User: How does a small helical binder hold a surface that mixes greasy side chains with charged ones? The target is HypA, a bacterial hydrogenase maturation factor.

Target sequence: MHELSIVCSIVELAAEAAEGRSVRRVTIEIGALSGVEPQALAFCFPEVARGTSLENATLDIREVDAKARCDVCGTEFPTPDILSACPCGSRQFQRLRGEELNIKSIEVEEAA

Starting minibinder: QSLSAEELLEAIEDFVFFLLPIFRFVQREAEREEEQGGGEEEAVYEMFRGIFRGMFEEYKEEARRN

Reply: It has to cover nonpolar groups while giving nearby polar ones partners or water. Here the target offers L4, C8, A40, F43, C44 and V48 on helices, alongside charged E3, E37, E47 and R50. Every structure and binding change below is computed by a model, and none is measured. Each design is compared with the reference, the best one so far.

User: Does L9Y with L19D do anything to binding?

Reply: Yes, it greatly weakens predicted binding. On binder helix 1, L9 rests against target L4 and L19 against target F43. The variant has no reliable pose. A charged aspartate beside an aromatic ring is a plausible cause, but the changes are not separated.

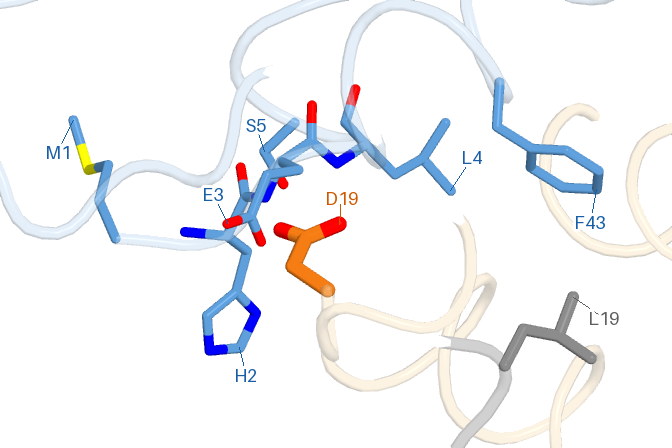
L19D laid onto the earlier pose near target M1 to S5 and F43, with the old side chain gray, the new one orange and target residues blue. Throughout, dashed lines are the polar contacts of just the one model drawn; some don't hold up in repeat predictions, and the text doesn't count them.

User: Does the R24Q, F56V variant retain less affinity than the reference?

Reply: Yes, it is predicted to retain less. Binder R24, on helix 1, forms a salt bridge with target E37, while F56, on helix 2, covers target L4, C8, E47 and V48. Glutamine lacks the charge and valine the reach, so either could matter. The new placement is too uncertain to tell.

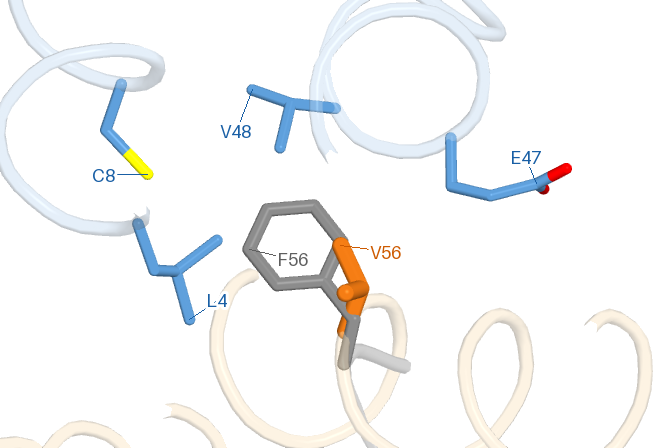
F56V with target L4, C8, E47 and V48.

User: In what direction, if any, would L20M with N66Q move binding?

Reply: Upward, in the prediction. Binder L20 touches target E37 and A40, and the longer, flexible methionine reaches Q39 as well. Position 66, at the binder's tail, has no lasting contact either way. That makes methionine the likelier contributor, though it is not tested alone. Both changes enter the reference.

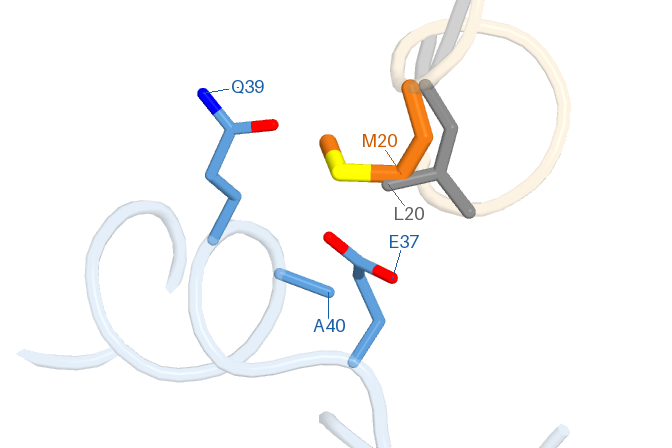
L20M with target E37, Q39 and A40.

User: Any binding benefit from F52N?

Reply: None, it is a large predicted liability. Binder F52, on helix 2, lies against target L4, F43, C44 and E47. Small, polar asparagine probably cannot fill that mostly nonpolar space, and the model finds no convincing pose.

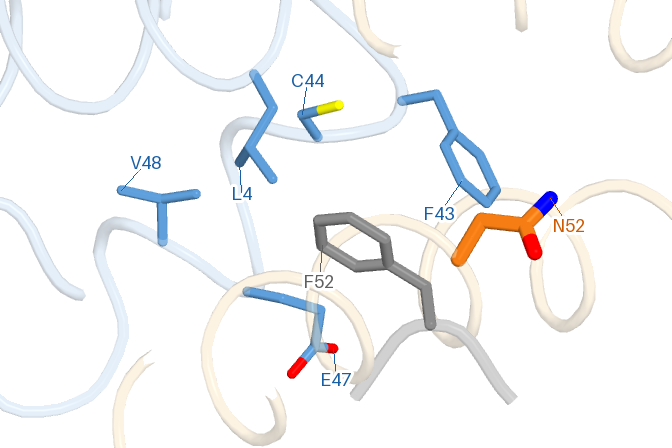
F52N laid onto the earlier pose by target L4, F43, C44, E47 and V48.

User: If the binder carried E13D and V16S, would its binding get stronger?

Reply: No, it is expected to weaken sharply. Binder E13, on helix 1, hydrogen bonds to the backbone of target E3, L4 and S5, and to the S5 side chain. Binder V16 sits against target A40, F43 and C44. Aspartate shortens the reach and serine removes nonpolar surface, but with no dependable pose, the blame cannot be divided.

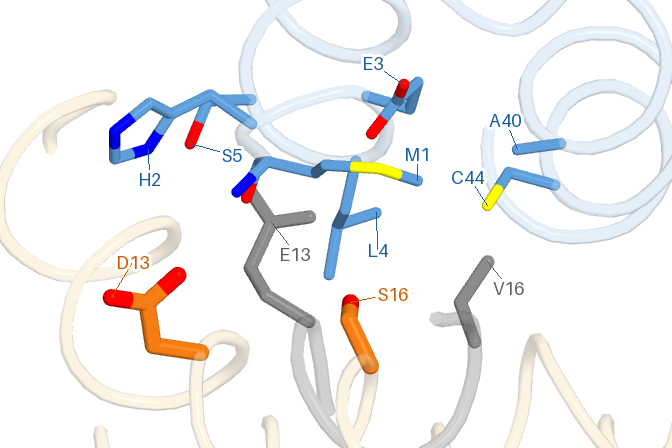
E13D and V16S laid onto the earlier pose by target M1 to S5, A40 and C44.

User: Would R49M strengthen how the binder grips the target?

Reply: No, predicted binding stays roughly where it was. Binder R49, on helix 2, leans on target F43 and E47, and methionine keeps only F43. Binder Y45 now meets F43 too, while binder E57 and K60 approach like charges on target E47 and R50. Gains and losses may cancel, and the reference stays.

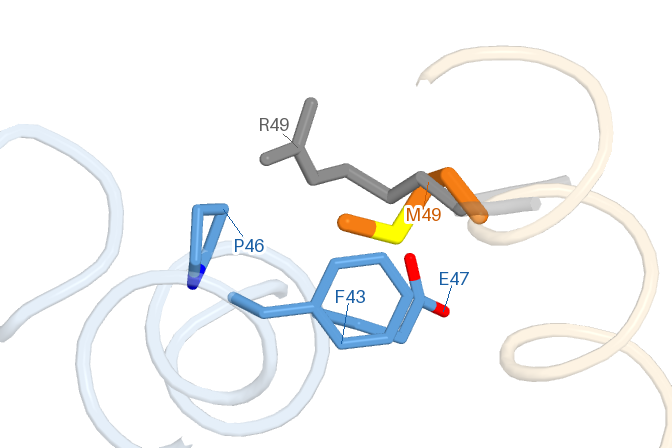
R49M with target F43, P46 and E47.

User: Do E13I, F48L and R53Y together do anything to binding?

Reply: Yes, they weaken it greatly in the model, leaving the pose unresolved. Isoleucine cannot make the side-chain hydrogen bonds of binder E13. On binder helix 2, leucine replaces the ring that touches target F43, and tyrosine gives up the salt bridge to target E47. Any of these could contribute.

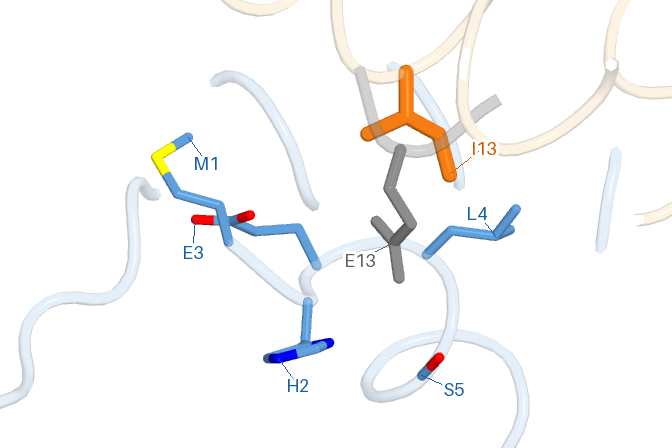
E13I laid onto the earlier pose by target M1 to S5.

User: Does the R24K, R53W variant retain less affinity than the reference?

Reply: Yes, its computed affinity is lower. Binder K24 preserves the salt bridge to target E37. Binder W53 still touches target E47 but loses the charge pairing and the contact with target R50, while binder Y45 picks up target F43. The lost salt bridge is the likelier cost, although lysine is not cleared.

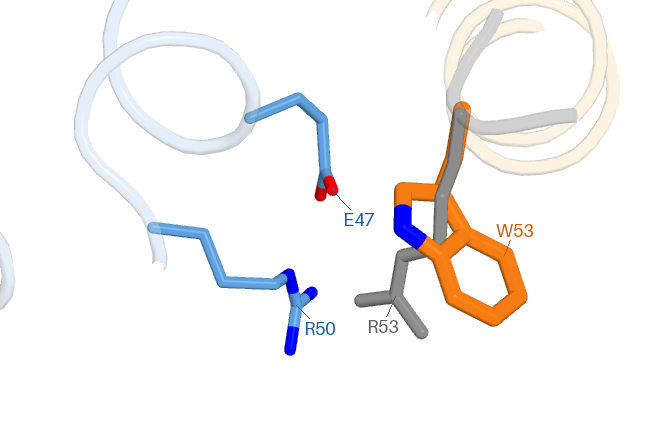
R53W with target E47 and R50.

User: Which way, if any, would L19Y move binding?

Reply: Steeply downward, as modelled. Binder L19 nestles against target F43, whereas tyrosine makes no consistent target contact. Binder M20 also loses target E37, and a new contact between binder Y45 and F43 does not compensate. The bigger ring apparently does not fit where leucine does.

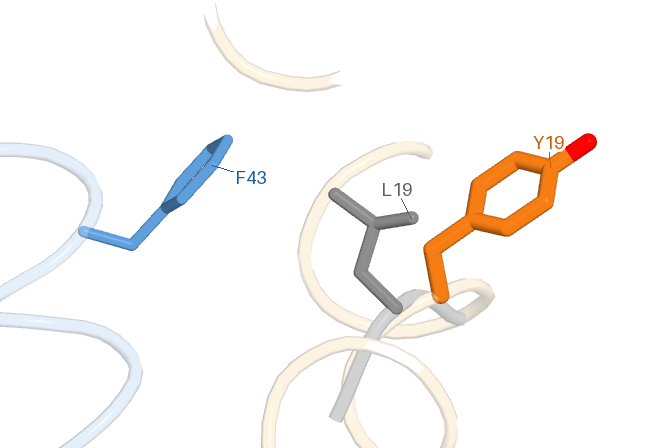
L19Y with target F43.

User: Any benefit from E13P with F17Y?

Reply: None, the pair is a severe predicted liability with no trustworthy pose. Proline removes the carboxylate of binder E13 and tends to disrupt helices. Binder F17, a turn along, has no stable target contact in this reference, so suspicion falls mainly on proline.

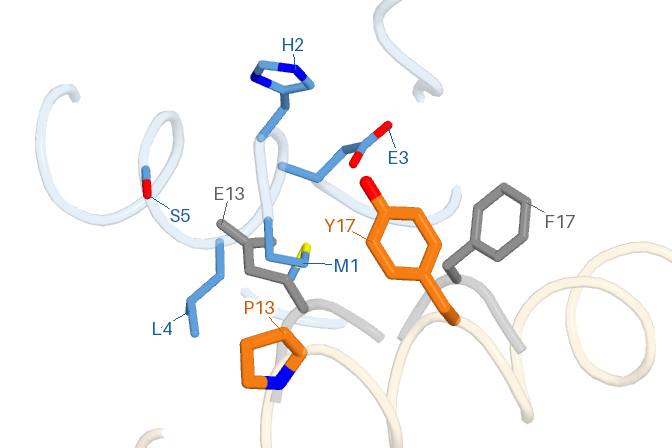
E13P and F17Y with target M1 to S5.

User: If the binder carried L9H and E13S, would binding get stronger?

Reply: No, it is predicted to weaken instead. Binder H9 keeps the contact with target L4 and adds a hydrogen bond to S5, and binder F52 gains target V48. But binder S13 only grazes target M1 and L4, and the glutamate's hydrogen bonds are gone. Histidine's new bond seems a poor replacement, though neither change is isolated.

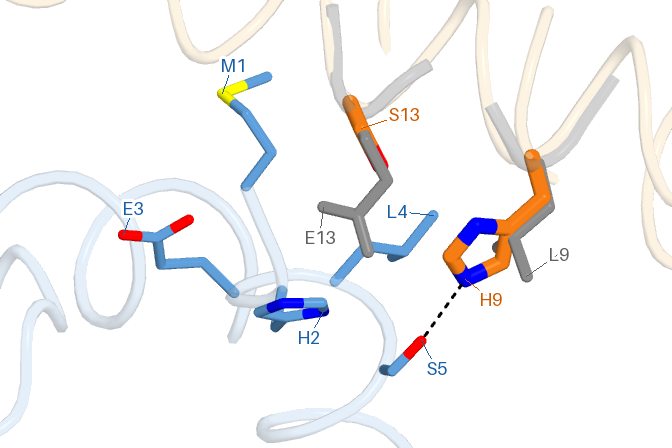
E13S and L9H with target M1 to S5.

User: Would F52Y strengthen the grip?

Reply: No, it greatly weakens the modelled grip. Tyrosine keeps the phenylalanine's partners and even hydrogen bonds to the backbone of target C44. However, binder R49 loses target E47, binder F56 loses target C8, and binder E57 nears the like-charged E47. Accommodating the hydroxyl may displace the neighbors, so an added hydrogen bond need not pay off.

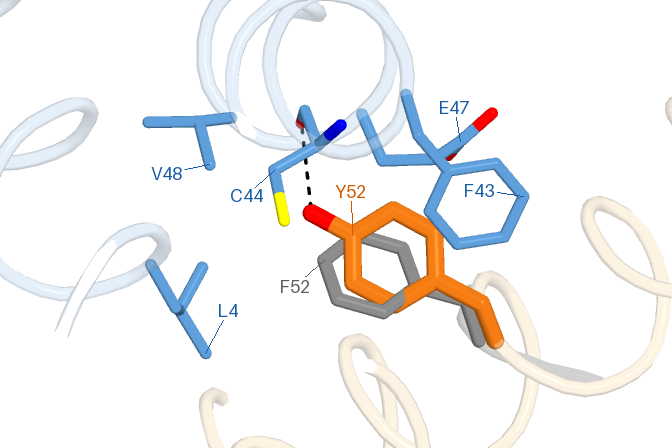
F52Y with target L4, F43, C44, E47 and V48.

User: Does E13P alone do anything to binding?

Reply: Yes, predicted binding collapses and no pose is dependable, so proline does this without F17Y. The binder loses its hydrogen bonds to target E3 to S5, and helix 1 may also be distorted. This design cannot distinguish those effects.

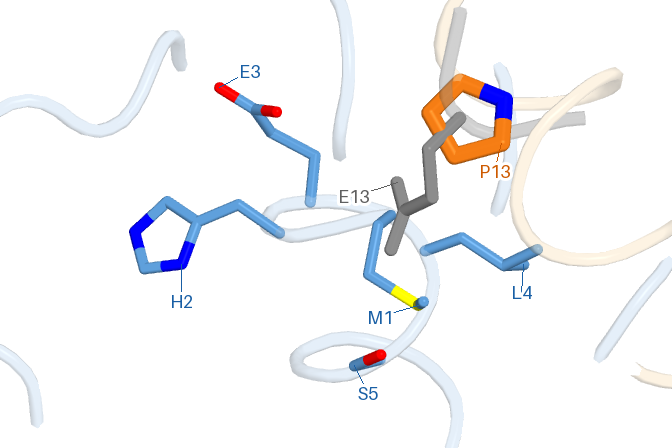
E13P laid onto the earlier pose by target M1 to S5.

User: Does the M47F variant retain less affinity than the reference?

Reply: No, it is predicted to hold more. Binder position 47, on helix 2, makes no regular target contact with either side chain. Binder R49 gains target P46, perhaps through a small helix adjustment, but the contacts do not really explain the improvement. M47F joins the reference.

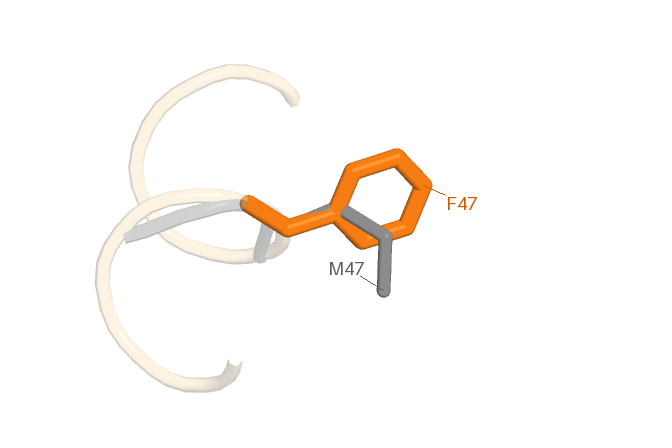
M47F, with no target residue near enough to draw.

User: In what direction would F48Y, R49M and E57Q move binding?

Reply: Upward, according to the model. Binder Y48 only brushes target F43, where phenylalanine sat firmly. Binder M49 keeps F43 but gives up arginine's hydrogen bond to its backbone and the contacts with target P46 and E47. Binder Y45 moves against F43. Q57 removes a negative charge but, like E57 in this reference, has no persistent contact. R49M alone was neutral in an earlier background, and no single change can take the credit. All three are carried forward.

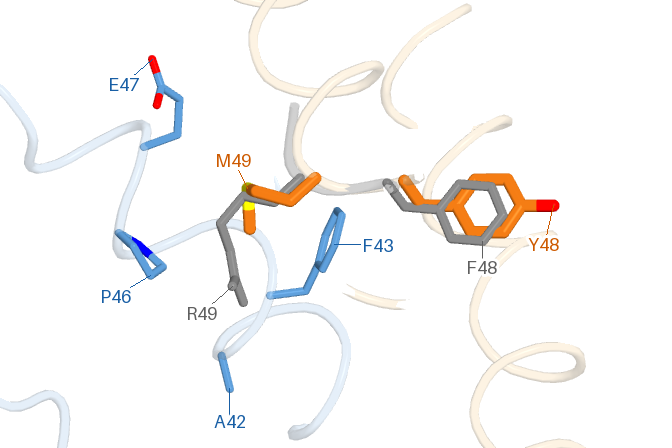
R49M and F48Y with target A42, F43, P46 and E47.

User: Any binding benefit from E62A?

Reply: No predicted benefit, and no harm. Binder position 62, late in helix 2, stays clear of the target as glutamate or alanine, which probably explains the indifference. The reference keeps E62.

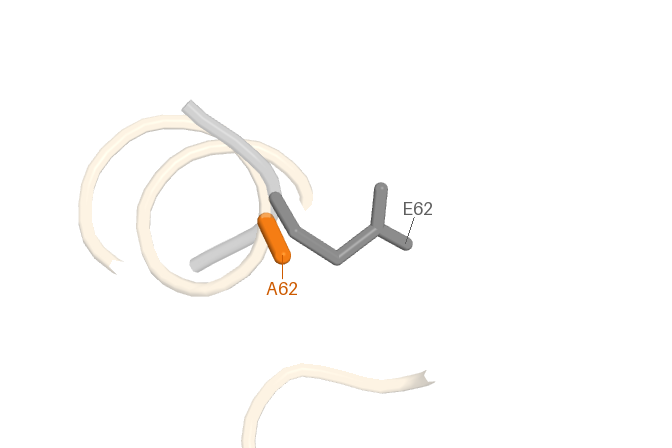
E62A, with no target residue near enough to draw.

User: If the binder carried F17D and L19Y, would binding get stronger?

Reply: No, it is expected to become far weaker, with no settled pose. In this reference, binder F17 touches target M1 and binder L19 touches target F43. Aspartate suits a methionine neighbor poorly, but L19Y was already damaging alone, so the cost of F17D is unknown.

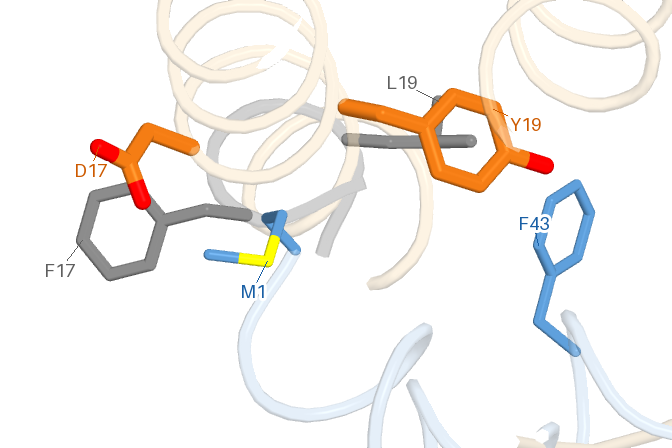
L19Y and F17D with target M1 and F43.

User: Would L19Y by itself strengthen the current reference's grip?

Reply: No, the predicted grip again weakens greatly, this time without a credible pose. The intervening changes on binder helix 2 do not rescue it, which supports the idea that the space beside target F43 suits leucine's shape.

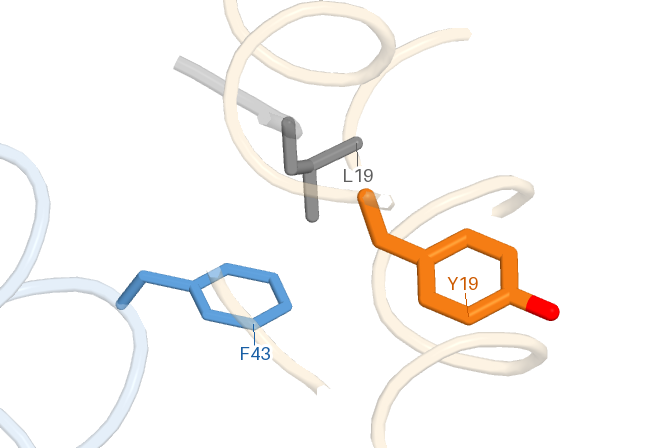
L19Y laid onto the earlier pose by target F43.

User: Does M49L do anything to binding?

Reply: Yes, it weakens computed binding. Both side chains touch target F43, and the only contact lost is a distant one, between binder F17 and target M1. Methionine and arginine are long and flexible, so branched leucine may sit less comfortably, but the contacts leave the cause unclear. M49 stays.

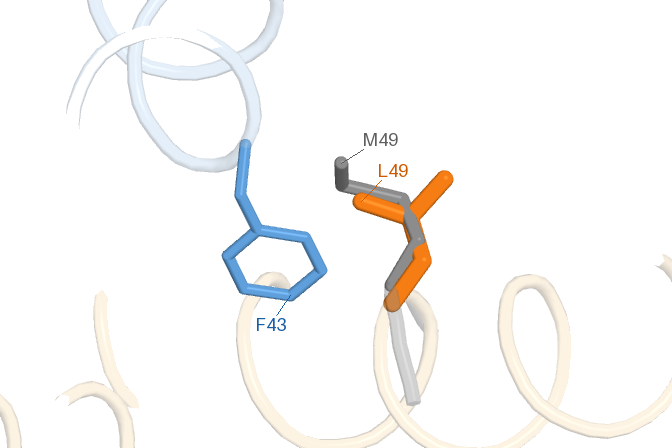
M49L with target F43.

User: Which design comes out best, and what does this target want?

Reply: The best carries L20M, M47F, F48Y, R49M, E57Q and N66Q. It has a confidently modelled interface and is predicted to bind far better than the start.

Final sequence: QSLSAEELLEAIEDFVFFLMPIFRFVQREAEREEEQGGGEEEAVYEFYMGIFRGMFQEYKEEARRQ

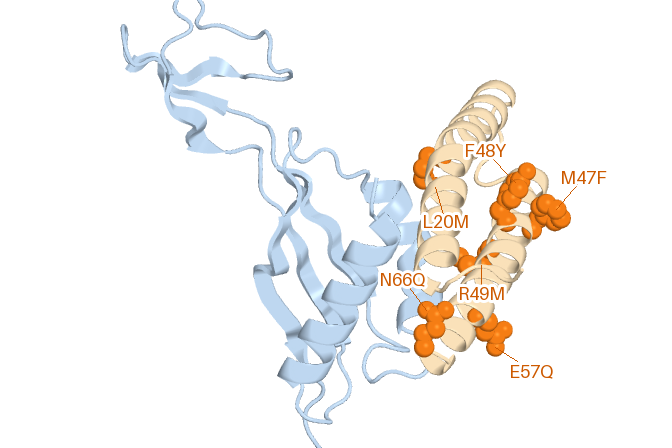
The final complex, with the target pale blue, the binder pale orange and the changed side chains as orange spheres.

The predictions favor a closely fitted nonpolar face. Binder L9, I12, F52 and F56 cover target L4, while binder V16, L19, F23, Y45, M49 and F52 surround target F43. The firmest preferences are phenylalanine at binder position 52, leucine over tyrosine at 19, and a long, flexible side chain over leucine at 49. Phenylalanine at 47 also helps, for unclear reasons.

Among polar groups, the predictions favor glutamate at binder position 13, hydrogen bonding to the backbone at the start of the target's helix. Every design replacing it fares worse, though only proline is tested alone. Support for binder R53 pairing with target E47, and for binder M20 and F56, comes only from combined changes. The choices to avoid are proline at 13, tyrosine at 19, and asparagine or tyrosine at 52.